Designing a minibinder against DinB

The target is damage-inducible protein DinB, or possibly one domain of it. Its site is a helical surface, and the 63-residue minibinder lays a sheet of strands across it.

Target sequence: MTTTSDSGAEALREHLAMLARYNLWATRRLLDAVDAVPEADYRRDLGLYFRSIHGTLNHLLVAEHRLWSARFNDGTTPPMRLDEELESDRARLRQRLLDGAEAWLPLIAGWPAARFGGRLDYLRLAGGTVSLPFAATLAHVFNHATHHRGQISAALTTLGRPAPELDLVYLLQAEAVR

Starting binder: MSEEFADEVIERFEDAGYKVSALNVQDNGDDVTAFFVARDEDGKRYYYRKNSDDEEPELLLAE

Modelled complex:
């Protein structure tokens, strides 16, 4: 028997768990490459949407680990600017991004299956409610992180540094060897 | 209280020799649920859910 409720929800859970594993794996690989960047270049305005590597990483902390985390966990939107420097310390920012990326894994594993076939409801900061497909919205969170990792990867190349290998297929190949 | 519950979960697992990380707490109104990673001394990861109404945490996944 195939139903949208149970088997479909579990397939969505498994797919989103894979995207979350990738999000963590790619974040770690990107941050390892960023570790080699001299402080001046790391903070320099390189013309990125959020100006610098540091600014783009802070945007990921704000968007993924404050705004979206609160929407999924609490149904609320904290008052923050998208370009806020939530963490000024480079080493602490690195660790907060890794912790946040990992935190999606126990959440995805532990949410009731019905959530994945359902909707995410949350309050806007300015008031009013938003209702979006739960699984698609969670996929957006990981897609958004991939977008910004791409910006940082391009910045590394602009600085004359090696860009990390971030293709999703490499995670899949590594997991298949196990 | 969500904060107090988080502290209790952390203390319980750390007293048992685990390092707790990646903790999120959801306030459900009548109860509270924590989602987290526990790491043993070898670095092995265990993904847990703990509801405030339940005596024991639920293991969701081990690495």
């Amino acid at each position: 028997m195939t139903t949208t409720s149970d088997s479909g929800a579990e397939a969505l859970r498994e797919h989103l768990a894979m995207l979350a594993r990738y999000n963590l794996w790619a974040t770690r690989r990107l941050l390892d490459a960023v570790d080699a960047v001299p402080e001046a270049d790391y903070r320099r305005d390189l013309g990125l949407y959020f100006r610098s590597i540091h600014g783009t990483l802070n945007h990921l902390l704000v968007a993924e680990h404050r705004l979206w985390s609160a929407r999924f966990n609490d149904g609320t939107t904290p008052p923050m600017r998208l370009d806020e420097e939530l963490e000024s310390d480079r080493a602490r920012l690195r660790q907060r991004l890794l912790d946040g990326a990992e935190a999606w894994l126990p959440l995805i594993a532990g949410w009731p299956a019905a959530r994945f076939g359902g909707r995410l409801d949350y309050l806007r900061l300015a008031g009013g409610t938003v209702s979006l497909p739960f699984a698609a919205t969670l996929a957006h969170v990981f897609n958004h992180a991939t977008h910004h990792r791409g910006q940082i990867s391009a910045a590394l190349t602009t600085l004359g540094r090696p860009a990390p290998e971030l293709d999703l297929v490499y995670l899949l190949q590594a997991e298949a060897v196990r | 209280m969500s904060e107090e519950f988080a502290d209790e979960v952390i203390e319980r697992f750390e007293d048992a020799g685990y390092k707790v990380s990646a903790l999120n707490v959801q306030d459900n109104g009548d109860d509270v649920t924590a989602f987290f990673v526990a790491r043993d001394e070898d670095g092995k990861r265990y993904y847990y859910r703990k509801n405030s109404d339940d005596e024991e945490p639920e293991l969701l996944l081990a690495e």

Every statement about binding comes from computed structures, and nothing is measured. At the start, binder F35, V37, Y47 and L60 cover the stretch from target E102 to W111, while binder R39 and R45 form salt bridges with target E102. Each design makes a few swaps in the baseline, the best binder so far. Residues belong to the binder unless marked as the target's.

Q: If D15E+N24L+F35Y were made, would binding suffer?

A: Yes, it is predicted to suffer, so the start remains the baseline. On strand 1, L24 touches target N73 and L107 but cannot make asparagine's hydrogen bond to the former. On strand 2, Y35 loses contact with target W111, and elsewhere R45 loses its salt bridge. Helix position 15 stays off the interface. No single swap can be blamed.

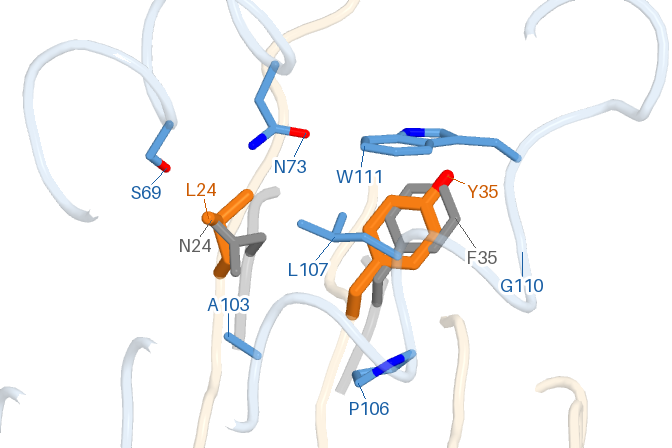
F35Y and N24L near target N73, P106, L107 and W111, with old side chains gray, new ones orange and target residues blue. The close-ups each come from a single predicted structure, whose polar contacts are dashed; the text follows the consensus of the predictions, so the two can differ.

Q: How would you characterise the outcome of F35H+F36Y?

A: Predicted binding is impaired, and both swaps are dropped. H35 still meets target P106 and L107 but no longer reaches target G110 and W111. A smaller, more polar ring probably covers this nonpolar patch less well. Position 36 only grazes target P106 with either side chain.

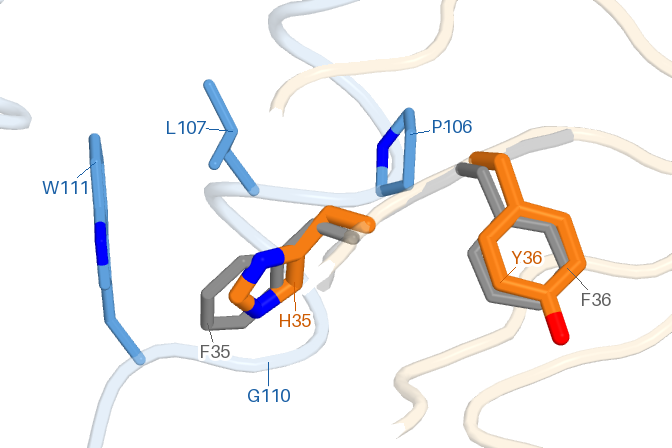
F35H and F36Y beside target P106, L107, G110 and W111.

Q: Could you say whether the binder attaches better after A22S+V25A+Y47R?

A: No, it is expected to attach far less well, and the baseline stands. Before the swaps, A22 rests against target E102 and A103, V25 brushes target D74, and Y47 on strand 3 covers target L105 and P106. The variant cannot be placed reliably, so its contacts are unknown.

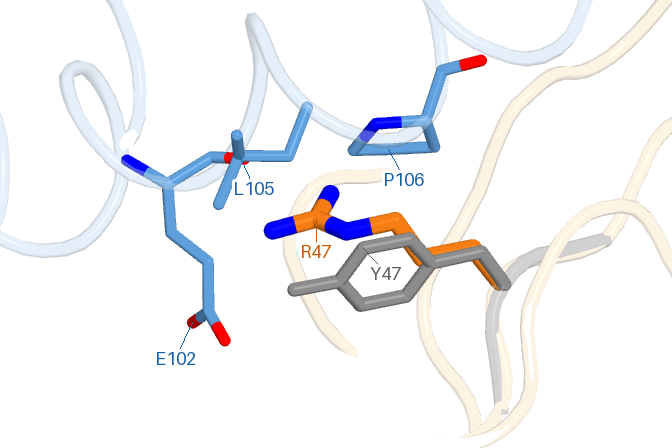
Y47R laid onto the earlier pose, near target E102, L105 and P106.

Q: Say we engineer F35Y+E63R into the binder. Gain, loss, or no real change?

A: A predicted gain, making this the baseline. Y35 keeps phenylalanine's contacts with target P106, L107, G110 and W111. At the end of strand 4, an unengaged glutamate becomes an arginine close to the similarly charged target R21, and R39 loses its salt bridge. These contacts do not explain the gain.

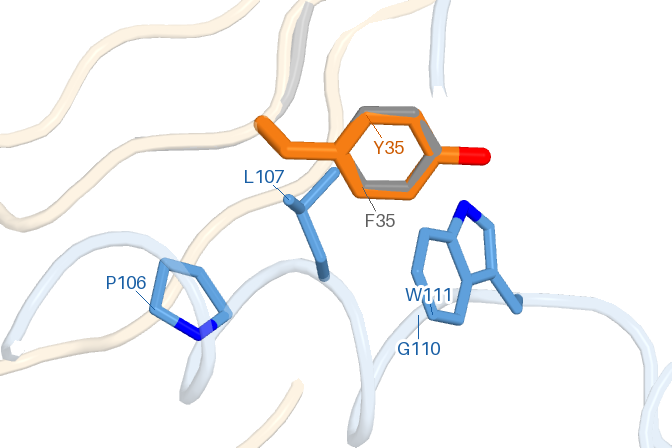
F35Y against target P106, L107, G110 and W111.

Q: Would binding suffer with A22V+Q26Y+R63H?

A: Yes, modelled binding suffers, and the swaps are discarded. Y26 on strand 1 hydrogen-bonds to target N73 and reaches target L107, but V22 loses alanine's contacts and H63 merely skims target L105. The binder shifts, gaining contacts through L23 and Y47 while N24 lets go of target N73 and L107.

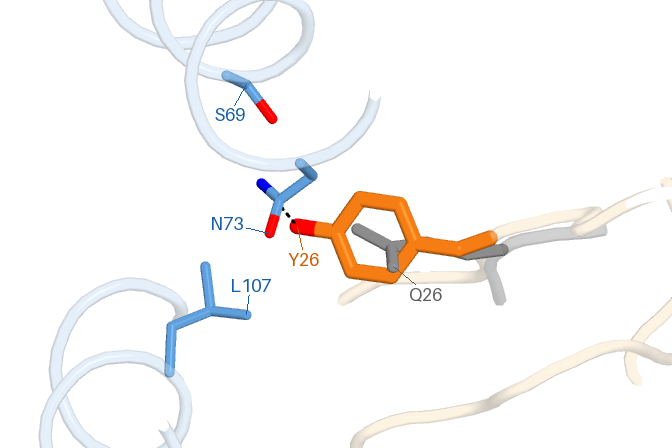
Q26Y near target S69, N73 and L107, with the old binder laid onto the new pose.

Q: What is the binding outcome of A16E+S21K?

A: Predicted binding improves, and both swaps join the baseline. On strand 1, serine hardly reaches target E102, whereas the longer, positive K21 lies against target D99 and forms a salt bridge with it. The binder shifts: L23 settles on target E102 and A103, and Y47 hydrogen-bonds to target E102, while N24 loses its bond to target N73. Helix position 16 makes no lasting contact, so the new charge pair is a plausible cause, though it is not tested alone.

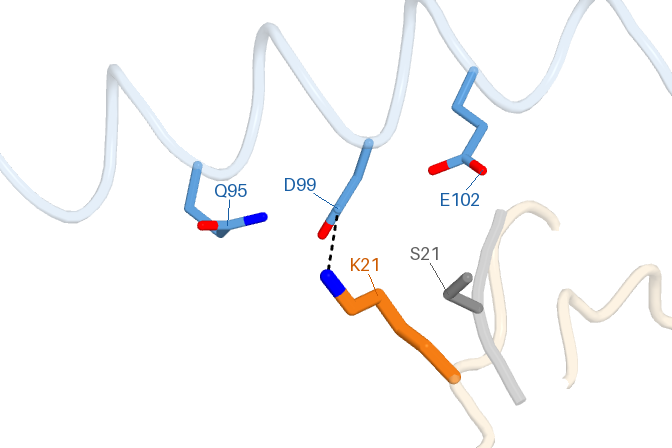
S21K beside target Q95, D99 and E102.

Q: After V37K+Y47K, does the binder attach better than before?

A: No, computed attachment is far poorer, with no dependable pose, and neither swap is kept. In the baseline, V37 on strand 2 grazes target E102, while Y47 bonds to that glutamate and covers target P106. Lysine might seem to suit an acidic neighbour, but it cannot reproduce tyrosine's flat ring.

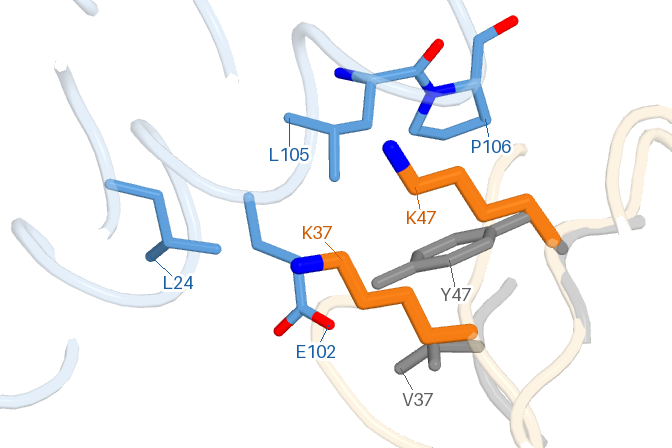
Y47K and V37K laid onto the earlier pose, near target E102, L105 and P106.

Q: Suppose we introduce K21T+R63Q. Gain, loss, or no real change?

A: A predicted loss, so the baseline holds. T21 gives up the salt bridge to target D99. In this baseline R63 lies against target R21 and pairs with target E175, and neutral Q63 does neither. The binder shifts, L23 loses its packing, and new hydrogen bonds from N24 to target S69 and N73 apparently fail to compensate.

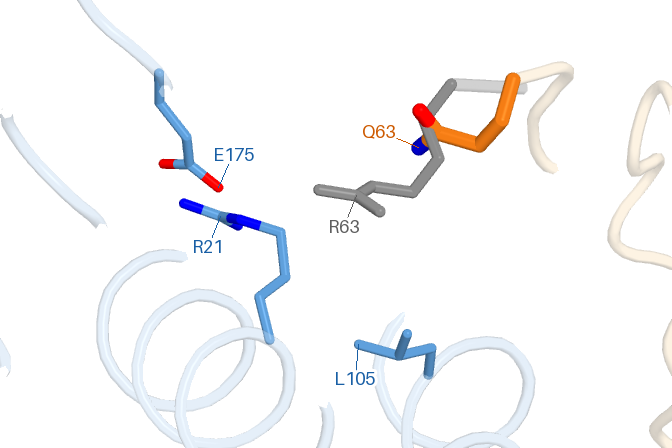
R63Q near target R21, L105 and E175.

Q: If R45I+Y47R+R49E were made, would binding suffer?

A: Yes, severely in the prediction, and the swaps are dropped. They replace strand 3's contact residues together: R45 pairs with target E102, Y47 covers target E102 and P106, and R49 hydrogen-bonds to the backbone of target G110. No trustworthy pose emerges to show which loss matters most.

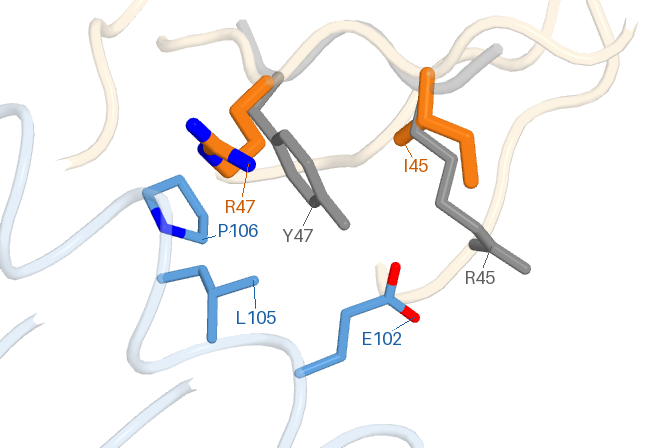
Y47R and R45I laid onto the earlier pose, near target E102, L105 and P106.

Q: How would you characterise binding after Y35L+V37H+R49T?

A: It is predicted to be greatly impaired, leaving the baseline unchanged. Leucine removes the ring over target P106 and L107, histidine adds bulk near target E102, and threonine is probably too short to reach target G110. These are inferences from the old contacts, since the new placement is uncertain.

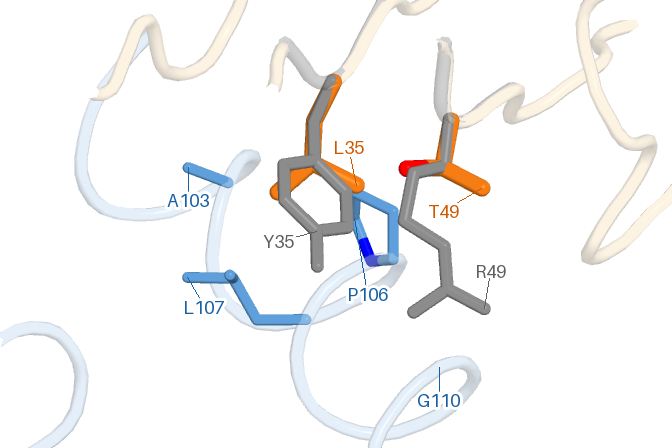
Y35L and R49T laid onto the earlier pose, near target P106, L107 and G110.

Q: Could you say whether L23F+Y47V+R63L makes the binder attach better?

A: No, it is modelled to attach much less well and is set aside. F23 enlarges a side chain already against target E102 and A103, V47 lacks tyrosine's ring and hydroxyl, and L63 has no charge to offer target E175. Without a reliable pose, any of these could contribute.

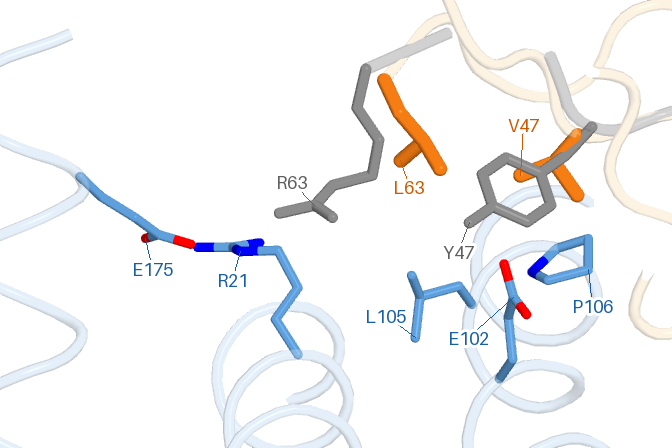
R63L and Y47V laid onto the earlier pose, near target R21, E102, P106 and E175.

Q: Say we build in K21L+V37L. Gain, loss, or no real change?

A: A large predicted loss, with no convincing placement, so neither swap stays. L21 cannot form lysine's salt bridge with target D99, and L37 puts more hydrocarbon near target E102. Both may be poor matches for this acidic end of the site.

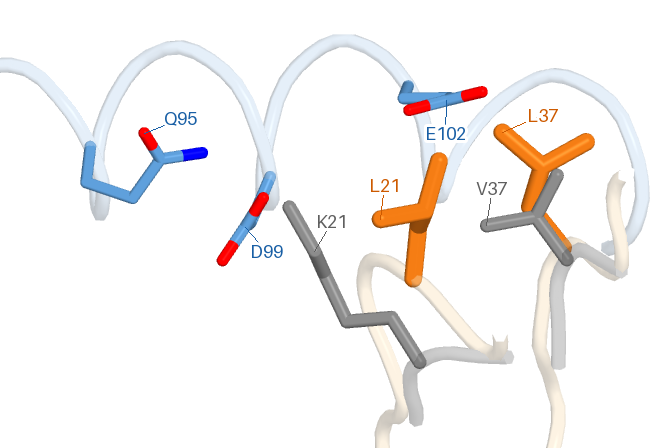
K21L and V37L laid onto the earlier pose, near target Q95, D99 and E102.

Q: Would K21T+Q26R make binding suffer?

A: Yes, it is expected to suffer greatly, and the baseline stays. T21 loses hold of target D99, while R26 trades glutamine's hydrogen bond to target N73 for a possibly repulsive position near target R115. The binder shifts, and although A22 and N24 gain contacts, L23 and L61 lose their packing.

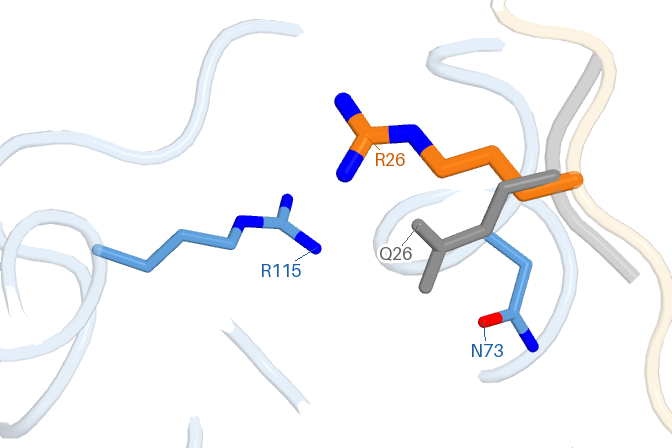
Q26R near target N73 and R115, with the old binder laid onto the new pose.

Q: What outcome follows from L23F+Y35F+L60M?

A: Computed binding is sharply impaired, and the swaps are rejected. In the baseline, L23 meets target E102 and A103, Y35 meets target P106 and L107, and L60 on strand 4 meets target P106 and G110. The variant has no settled pose. Crowding by F23 is possible, but these conservative swaps offer no clear explanation.

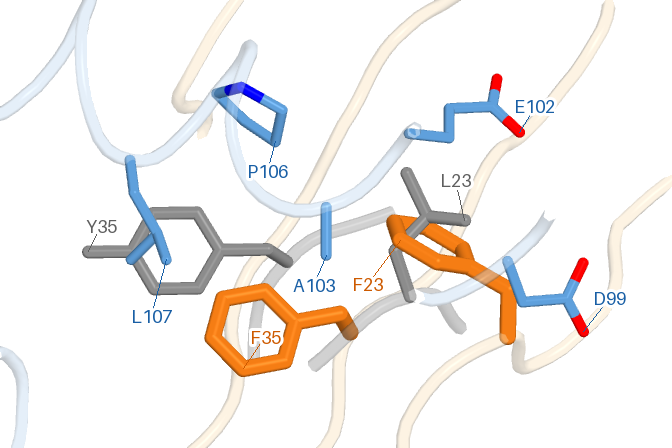
L23F and Y35F near target E102, A103, P106 and L107.

Q: Does the binder attach better after V20A+N24L+R45N?

A: Yes, it is predicted to attach better, and this becomes the baseline. N24 only brushes its target neighbours, whereas L24 packs against target L107, a nonpolar match that may explain the gain. Position 20 on strand 1 stays out of contact. The gain comes even though N45 forfeits the salt bridge to target E102 and R49 loses its packing against target G110.

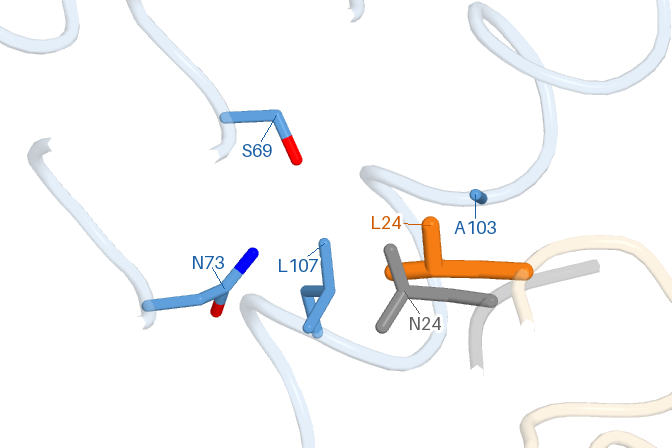
N24L among target S69, N73, A103 and L107.

Q: Say we engineer in K21Y+R63Y. Gain, loss, or no real change?

A: A large modelled loss, so the baseline is retained. The salt bridges to target D99 and E175 both vanish and the binder sits differently, with Y21 unengaged and Y63 against target N73 and D74. The two charged residues may help set its orientation.

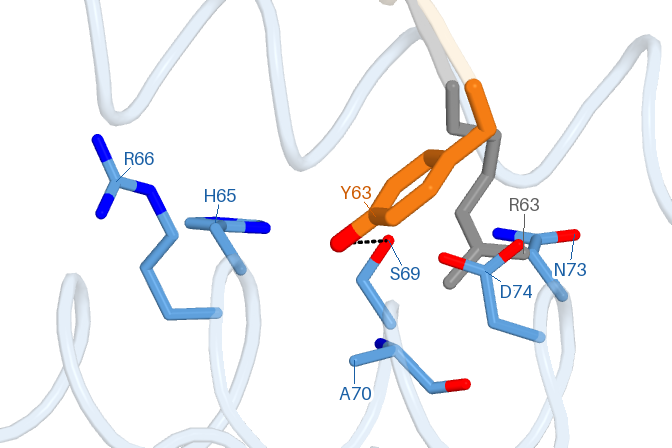
R63Y near target S69, N73 and D74, with the old binder laid onto the new pose.

The best design overall carries A16E+V20A+S21K+N24L+F35Y+R45N+E63R. It is predicted to bind far better than the start, and its interface is modelled with confidence.

Final binder: MSEEFADEVIERFEDEGYKAKALLVQDNGDDVTAYFVARDEDGKNYYYRKNSDDEEPELLLAR

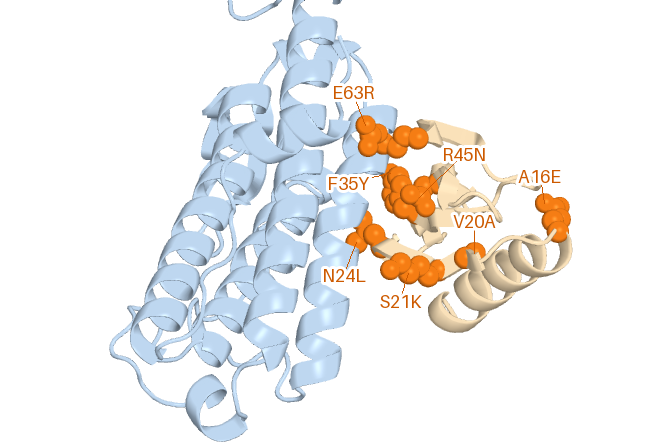
The final complex, with the target pale blue, the binder pale orange and side chains that differ from the start as orange spheres.

For this target, the predictions favor a nonpolar centre: Y35 over target P106 and L107, with leucines at 23, 24, 60 and 61 against target A103, L107, P106 and L105 respectively. Y47 supplies both a ring for target P106 and a hydrogen bond to target E102. Context matters, since N24L and F35Y fare worse alongside D15E in the starting binder, yet both appear in the best design.

Around that centre, they favor long, positive side chains, with K21 facing target D99, R39 facing target E102 and R63 facing target E175. Q26 and R49 add hydrogen bonds to target N73 and the backbone of target G110, while the salt bridge from position 45 appears dispensable. The predictions argue against replacing Y47, neutralising position 21 or 63, enlarging L23 or Q26, or putting histidine or leucine at 35, though each warning rests on swaps made in combination.